How do you bind a surface crowded with carboxylates? Aspartate and glutamate are comfortable in water, and any protein that covers them has to make up for the water it displaces. The site considered here, on a DUF5666 domain-containing protein from Ectothiorhodospiraceae, mixes these acids with tyrosines and nonpolar side chains across strands, loops and a helical stretch.

The target sequence: MRGTVTLFNSEDGVAAVETEHGEFTVLGIMDDDAVAVGDIITGDLESLDYQVMNNETRGVSLSVYVEDTELPLEEAEQKLQ

The starting binder, an antibody Fv: VH: QVQLQESGPGLVKPSETLSLTCTVSGFPVSLFSLHWVRQAPGKGLEWLGVIRTKGRTYYNTPFTSRLTISVDTSKNQFSLKLSSVTAADTAVYYCARIYSANFDHWGQGTLVTVSS VL: EIVLTQSPDFQSVTPKEKVTITCRASQSVQLALHWYQQKPDQSPKLLIKHGSTLASGIPSRFSGSGSGTDFTLTINSLEAEDAATYYCQQNYGSQKTFGQGTKLEIK

Here is the predicted structure of the unmutated complex.
């Protein structure tokens, strides 16, 4: 599944990814400097907990913790505050 | 600012139900995974369970028959019930949240003593 | 279940010395290993996340290393305020677990 990083809190290392379905997945990014807004992420964006995904924009793997899936934008924004 | 605060009776009789509430401010309880962790006096930390968004719960295996975690979104609280307690359930109980794959905020803890 | 075994259980340390604490997982937890500090009568505090990333506001004398099964917490030039119990914790599985703890005292 493909998604675009729409929000990124660099202090906490947490990203919101807009999926192809127009819903939001919130990821804890375990790798430093691995993500920026606009990056294209591929992986299982609708399953929770620890995963390895790909940052296609940067050509790197990502170790992530999937905090929540299938959120509306407003809830994703609140989680990244 | 994020805060979690445990409350409830400090003394519970054996065979009864231990009941605690965590009052949360700084974030809505409906949007985060909310955990209970306990620590017996002089012992280490023991994870009890979690309630996730949408109300799904997961419990540490030894507690599956006795533990209930629930959420009250209108009060921004979540709670713990542990049935059939014994002296072995005497502990400091913490509520905590996971954010960015780790327990980033903890309550101050509340001691619950199980005694006749 | 993933068991985390810390070493040592207890250590008495002179200020300004280097302290090393280890955590061994019974199976790989990849980078999903975190370290917490707990001072007497306080709640735990996050020190190191994801094996090696220093948490916000934590002094640089703390560092972490490792991945998979073998992890190390290091305190360079120990200070008196570092007297505490230290726990490793894994988030790889749905069953969260802690190490048994390592108590540091200053002497």
């Amino acid at each position: 599944m493909r998604g675009t990083v729409t929000l990124f809190n660099s202090e906490d290392g947490v990203a919101a990814v807009e999926t192809e379905h127009g819903e939001f997945t919130v990821l804890g990014i375990m790798d430093d400097d691995a993500v920026a807004v606009g990056d294209i992420i591929t992986g299982d964006l609708e399953s929770l907990d620890y995963q390895v995904m790909n940052n296609e924009t940067r050509g790197v793997s990502l170790s992530v913790y999937v905090e929540d899936t299938e959120l509306p934008l407003e809830e994703a924004e609140q989680k990244l505050q | 600012q994020v805060q979690l605060q445990e409350s409830g009776p400090g003394l519970v009789k054996p065979s009864e139900t231990l009941s605690l509430t965590c009052t949360v401010s700084g974030f809505p309880v409906s949007l985060f995974s909310l955990h209970w962790v306990r620590q017996a006096p002089g012992k280490g930390l023991e994870w009890l369970g979690v309630i996730r968004t949408k109300g799904r719960t997961y419990y540490n295996t030894p507690f599956t028959s006795r533990l209930t975690i629930s959420v009250d979104t209108s009060k921004n609280q979540f709670s713990l019930k542990l049935s059939s307690v014994t002296a072995a359930d005497t502990a400091v109980y913490y509520c905590a949240r996971i954010y960015s794959a780790n327990f980033d905020h903890w309550g101050q803890g509340t001691l619950v003593t199980v005694s006749s | 279940e993933i068991v985390l075994t810390q070493s040592p259980d207890f250590q008495s340390v002179t200020p300004k010395e280097k302290v090393t604490i280890t955590c061994r997982a019974s199976q790989s937890v990849q980078l999903a290993l975190h370290w917490y500090q707990q001072k007497p009568d306080q709640s735990p505090k996050l020190l190191i996340k994801h094996g090696s990333t220093l948490a916000s506001g934590i002094p640089s004398r703390f560092s972490g290393s490792g991945s998979g099964t073998d992890f190390t917490l290091t305190i360079n030039s120990l200070e008196a305020e570092d007297a505490a119990t230290y726990y490793c914790q894994q988030n790889y599985g749905s069953q969260k677990t802690f190490g048994q703890g390592t108590k540091l005292e200053i002497k």

What follows is a ranked series of variants, with each step mutating the template, meaning the best design so far. Every structure and outcome comes from computer prediction, with nothing measured. Numbering runs sequentially along each chain and follows no antibody scheme. Binder residues are labelled heavy or light, and all others belong to the target.

Step 1 makes light Q30D, in CDR-L1, and predicted binding is stronger than that of the starting design. The glutamine rests against target Y50 and hydrogen bonds to it. Aspartate does both and adds a hydrogen bond to S63, so the shorter side chain seems to suit these two strand hydroxyls. Elsewhere, heavy K54 gains a salt bridge to D68, light K49 a hydrogen bond to the D12 backbone, and light T53 one to D32, which suggests that the benefit is partly spread across the interface. This variant becomes the template.

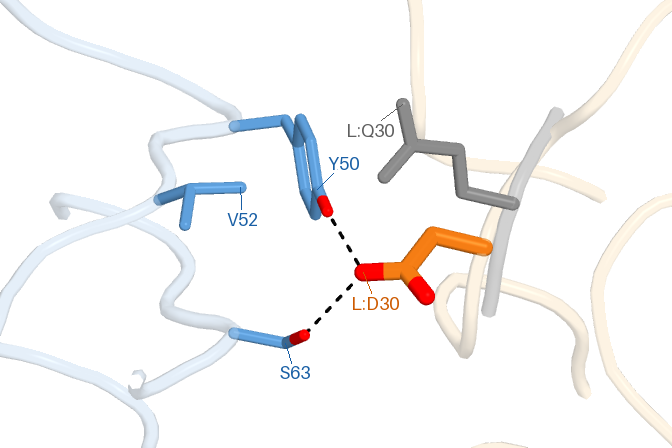
Light Q30D beside target Y50, V52 and S63, with the old side chain in gray, the new one in orange and target residues in blue. Dashes in these pictures mark polar contacts in a single prediction; a bond that most other predictions lack is treated as absent in the text.

Step 2 pairs light K49Y with light Y92S, and expected affinity falls sharply. In the template, the framework lysine bonds to the D12 backbone, while the CDR-L3 tyrosine lies against Y50. The variant cannot be placed reliably on the target. Losing either the polar link or the aromatic contact could be responsible, and neither mutation is kept.

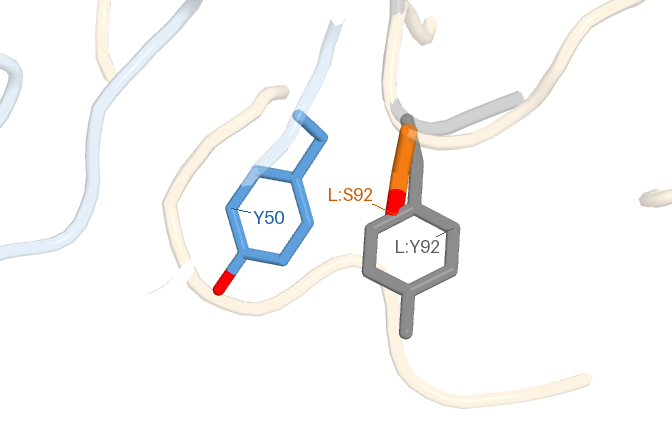
Light Y92S near target Y50, with the variant laid onto the template's pose.

Step 3 combines heavy T53S and light S56Y, and the modelled grip is about as tight as before. In CDR-H2, serine keeps threonine's hydrogen bond to D68 but gives up the packing, suggesting that the hydroxyl is the useful part. In CDR-L2, the original serine only grazes E11, and tyrosine finds no lasting partner. The template is unchanged.

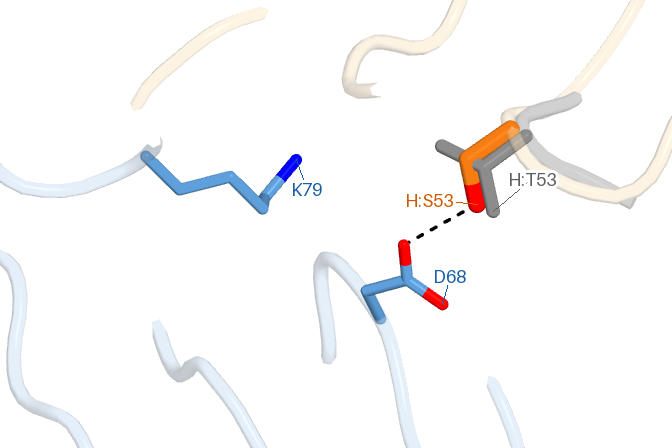
Heavy T53S with target D68 and K79.

Step 4 tests light D30T, whose computed binding is far weaker than the template's. The aspartate bonds to both Y50 and S63, whereas the threonine variant has no dependable bound structure. A neutral side chain branching close to the backbone may be unable to reach the partners available to aspartate or glutamine. Aspartate stays.

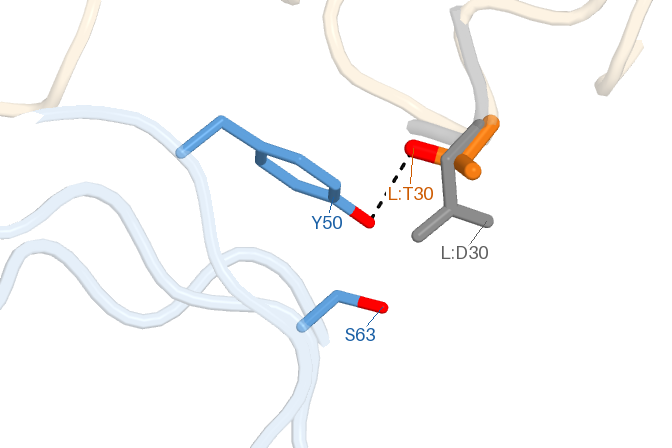
Light D30T with target Y50 and S63.

Step 5, heavy F32W in CDR-H1, leaves predicted affinity roughly as it is. Either ring leans on K79 in the target's helix, and the variant loses the salt bridge from heavy K54 to D68. Phenylalanine apparently covers the lysine well enough already, and it is retained.

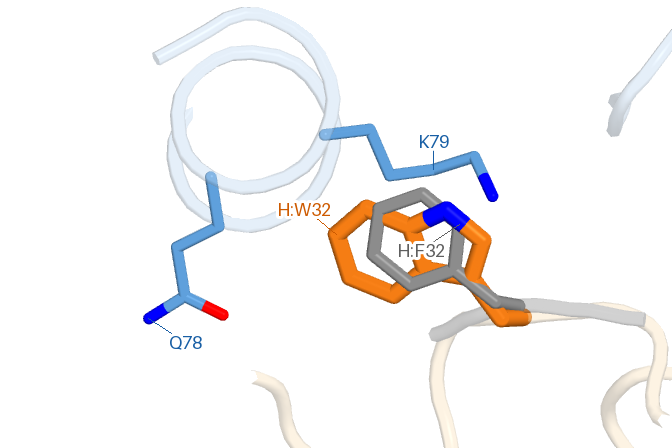
Heavy F32W beside target Q78 and K79.

Step 6 brings heavy Y99R and heavy A101L into CDR-H3, and the expected grip is much looser. The tyrosine sits against D12 and V14 and bonds to the K79 backbone. The alanine meets Y65 while its backbone bonds to E67. No trustworthy pose emerges for the variant. Leucine might crowd a close approach, but this step cannot separate the two effects, and the pair is dropped.

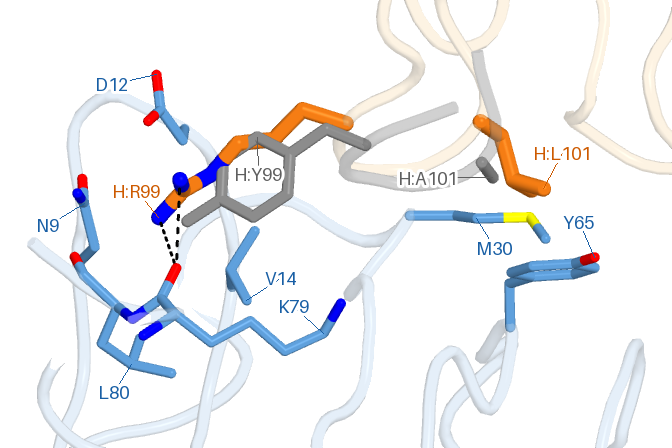
Heavy Y99R and heavy A101L among target residues including D12, V14, Y65 and K79.

Step 7 assesses heavy L31S, and modelled binding is on par with the template's. This CDR-H1 leucine lies along E75 and Q78 in the helix. Serine gives that up but preserves the backbone hydrogen bond to K79, while heavy K54 switches its salt bridge from D68 to E70. The leucine's packing looks dispensable, though without a gain the template stands.

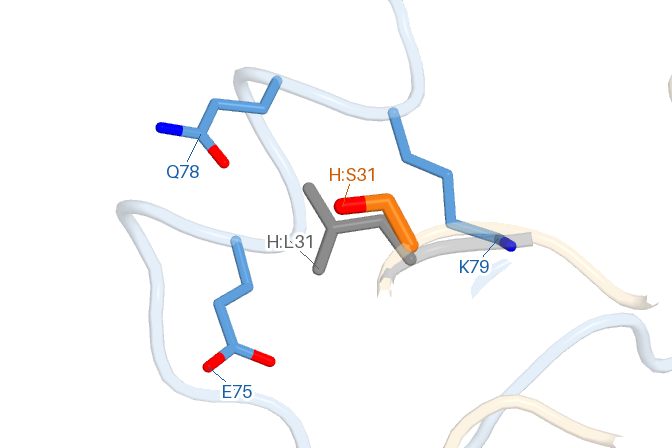
Heavy L31S with target E75, Q78 and K79.

Step 8, heavy L31Q with heavy I98R, greatly weakens computed affinity. It replaces both the leucine on the helix and a CDR-H3 isoleucine pressed against Y65, leaving no credible docked arrangement. Since serine is tolerated in place of the leucine, a long, charged side chain beside Y65 is a plausible suspect, although neither mutation is tested alone. Both are set aside.

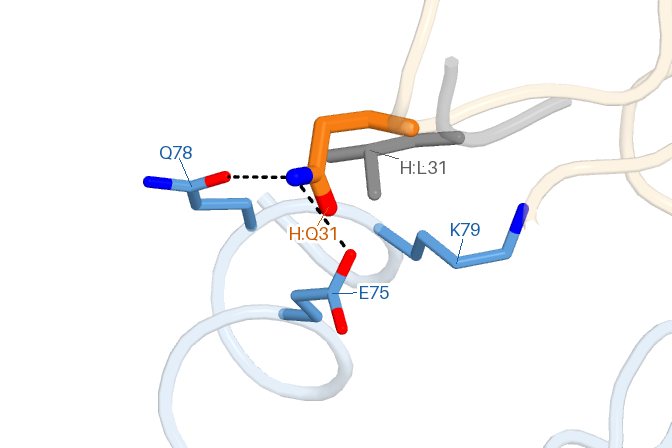
Heavy L31Q with target E75, Q78 and K79.

Step 9 introduces heavy S100E, and the predicted grip is far looser than before. This CDR-H3 serine bonds to the backbone of D12 and uses its own backbone to hold E67. The variant's placement is uncertain, but a larger, negative side chain between two acids would probably bring both crowding and repulsion. Serine remains.

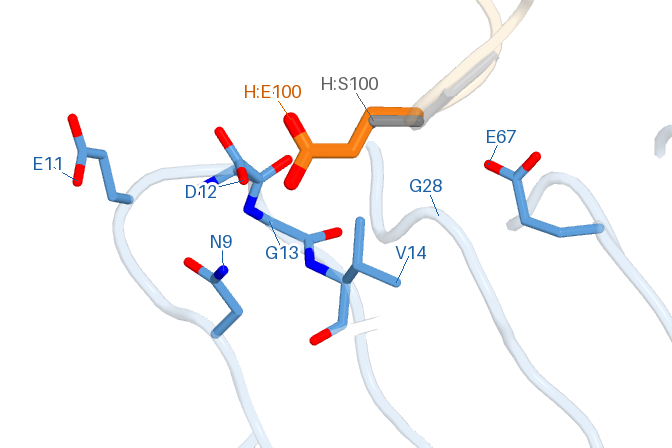
Heavy S100E laid onto the template's pose, near target residues including E11, D12 and E67.

Step 10 tries light H50V in CDR-L2, with computed binding about level with the template's. Valine keeps histidine's contact with M30 but cannot make its hydrogen bond to the I29 backbone. Heavy Y99 also trades its bond to the K79 backbone for one to D12, and light T53 lets go of D32. Covering the methionine may be this position's main job. The mutation is not adopted.

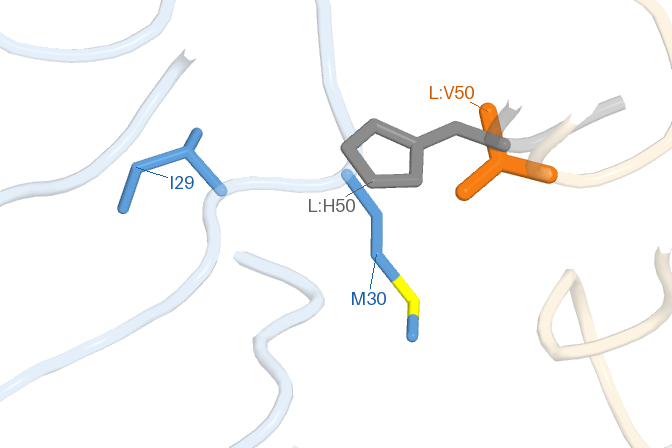
Light H50V beside target I29 and M30.

Step 11, heavy K54R in CDR-H2, leaves expected affinity essentially unchanged. Lysine and arginine each form a salt bridge with D68 and a hydrogen bond to the T69 backbone. Either long, positive side chain appears to serve, and the template keeps lysine.

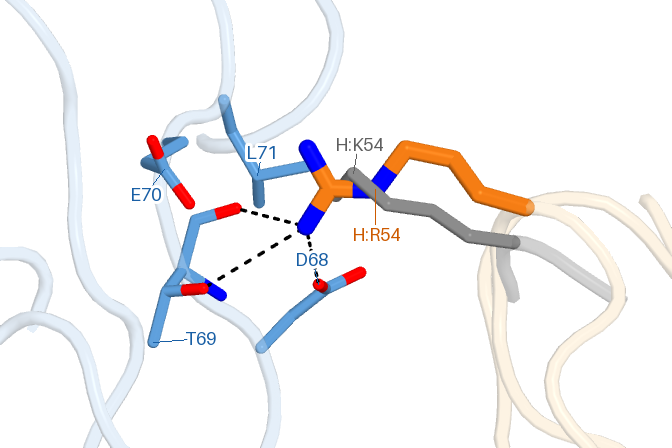
Heavy K54R with target D68, T69, E70 and L71.

Step 12 joins heavy Y99S to light S56W, and the modelled grip loosens drastically. Serine removes the ring that covers D12 and V14 and reaches the K79 backbone, while tryptophan adds bulk at the rim near E11. There is no reliable complex to inspect. The tolerance of tyrosine at that rim position in step 3 hints that the heavy chain loss matters more, without proving it. Neither mutation goes forward.

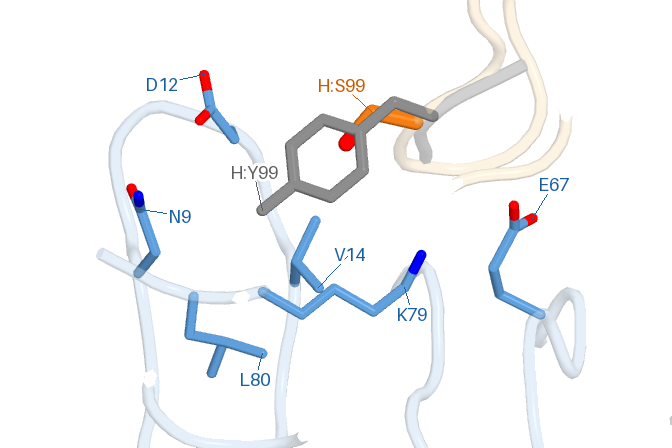
Heavy Y99S among target residues including D12, V14 and K79.

Step 13 makes light S94K in CDR-L3, and predicted binding is stronger than the template's. Serine has no consistent partner here, but lysine forms a salt bridge with D49 in a target loop. Its length and charge seem to put an idle position to work, and the mutation joins the template.

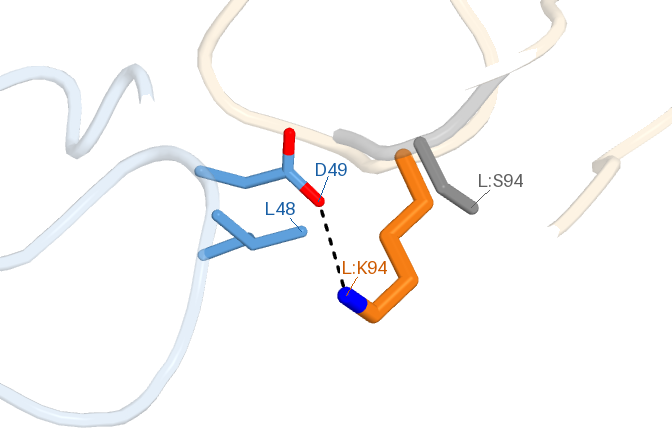
Light S94K beside target L48 and D49.

Step 14, light N91S in the same CDR, improves computed affinity. Asparagine sits against Y65, whereas serine only brushes Y50 and Y65. The contacts alone do not explain the gain, though a smaller residue may let the surrounding loops settle more comfortably. Serine is carried forward.

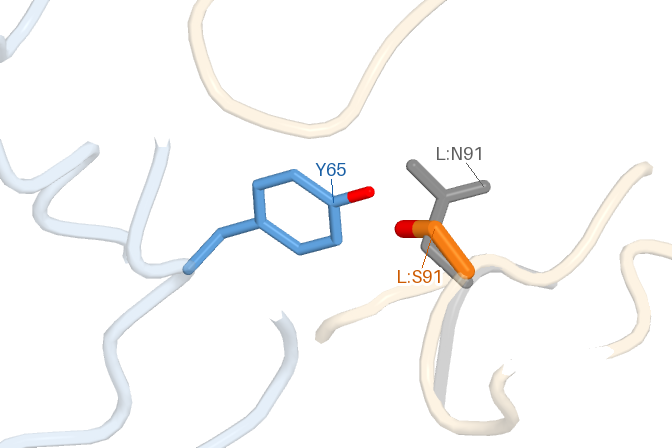
Light N91S next to target Y65.

Step 15 brings heavy R52M to CDR-H2, and the expected grip is much looser. Arginine's salt bridge with D49 gives way to nonpolar contact between methionine and L48. Methionine offers length without charge, so the charge pair looks important even with light K94 present. Arginine stays.

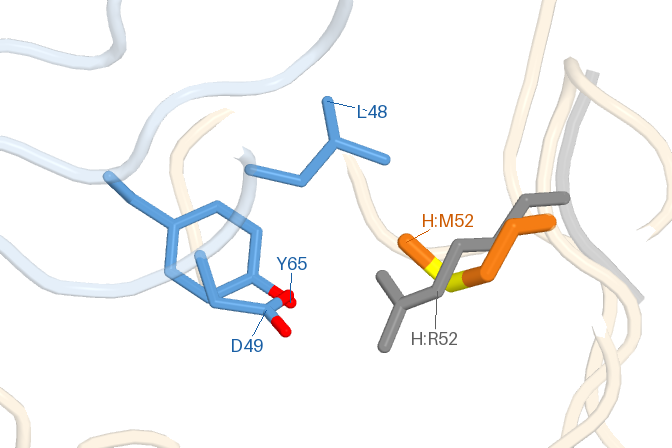
Heavy R52M with target L48, D49 and Y65.

Step 16 examines light S91Y, whose modelled binding is weaker than the template's. Where serine makes only glancing contact, tyrosine presses on M30 and Y65. Light A32 gains contact with Y50, light K96 pairs with D49, and heavy Y99 shifts its hydrogen bond from the K79 backbone to D12. Meanwhile, light D30 loses S63 and light L31 loses M30. The ring may be nudging its neighbours out of better positions, which fits serine outranking asparagine too. The template keeps serine.

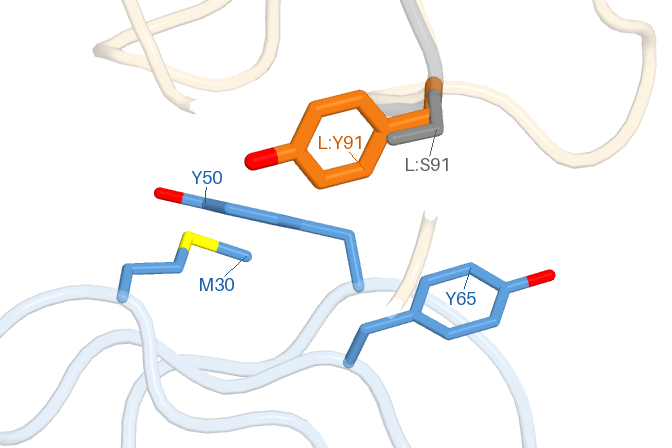
Light S91Y with target M30, Y50 and Y65.

Step 17, heavy T53S with heavy Y99R, improves predicted affinity. Serine again keeps the hydrogen bond to D68 without threonine's packing. Arginine preserves tyrosine's contacts with V14 and the K79 backbone and adds salt bridges to D12 and E67. Two hydrogen bonds disappear, from the heavy A101 backbone to E67 and from light K49 to the D12 backbone. The new charge pairs are an appealing explanation, but the result belongs to both mutations, and both are kept. The same arginine appears in step 6 with a different partner and template, a reminder that a poor double mutant need not condemn each of its parts.

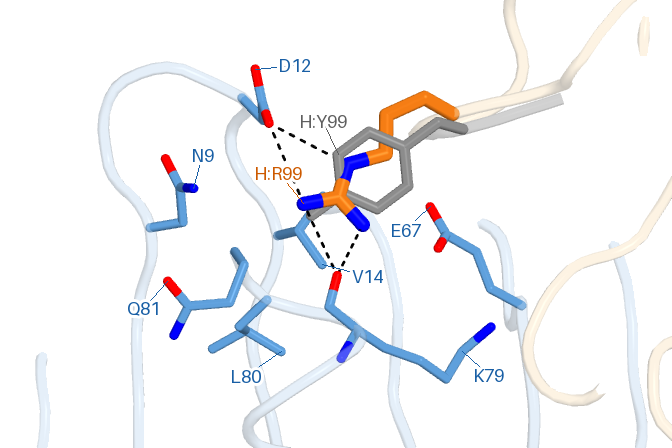
Heavy Y99R among target residues including D12, V14, E67 and K79.

The best design overall carries light Q30D, light N91S, light S94K, heavy T53S and heavy Y99R. It ranks far above the start in predicted binding, and its interface is modelled with confidence.

Its sequence: VH: QVQLQESGPGLVKPSETLSLTCTVSGFPVSLFSLHWVRQAPGKGLEWLGVIRSKGRTYYNTPFTSRLTISVDTSKNQFSLKLSSVTAADTAVYYCARIRSANFDHWGQGTLVTVSS VL: EIVLTQSPDFQSVTPKEKVTITCRASQSVDLALHWYQQKPDQSPKLLIKHGSTLASGIPSRFSGSGSGTDFTLTINSLEAEDAATYYCQQSYGKQKTFGQGTKLEIK

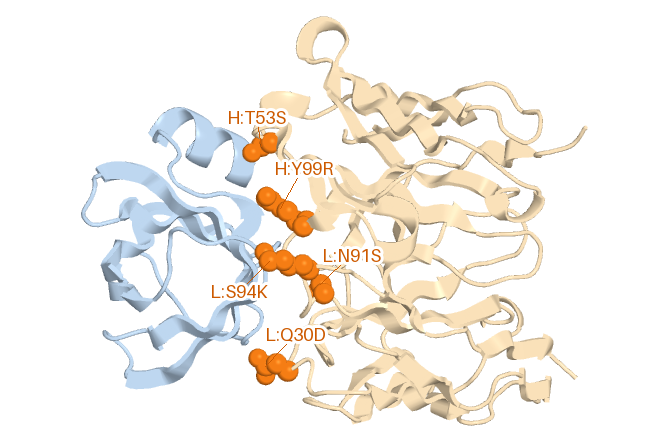
The whole final complex, with the target in pale blue, the binder in pale orange and side chains that differ from the start as orange spheres.

Against this target, the predictions favor long, positive side chains that reach particular acids: heavy R52 and light K94 for D49, lysine or arginine at heavy 54 for D68, and heavy R99 for D12 and E67, accompanied by a small hydroxyl at heavy 53. The choice of charge is local, since light 30 does best with aspartate facing Y50 and S63. Around these polar anchors, the preferred design keeps heavy I98 and heavy A101 against Y65, light Y92 against Y50 and light H50 against M30, although the evidence for the first three comes from paired mutations.

Heavy 31, heavy 32 and light 50 each accept a substitute with little predicted effect, while light 91 and heavy 100 do best with serine among the residues tried. The changes to avoid are bulk at light 91, glutamate at heavy 100, threonine at light 30 and loss of the positive charge at heavy 52.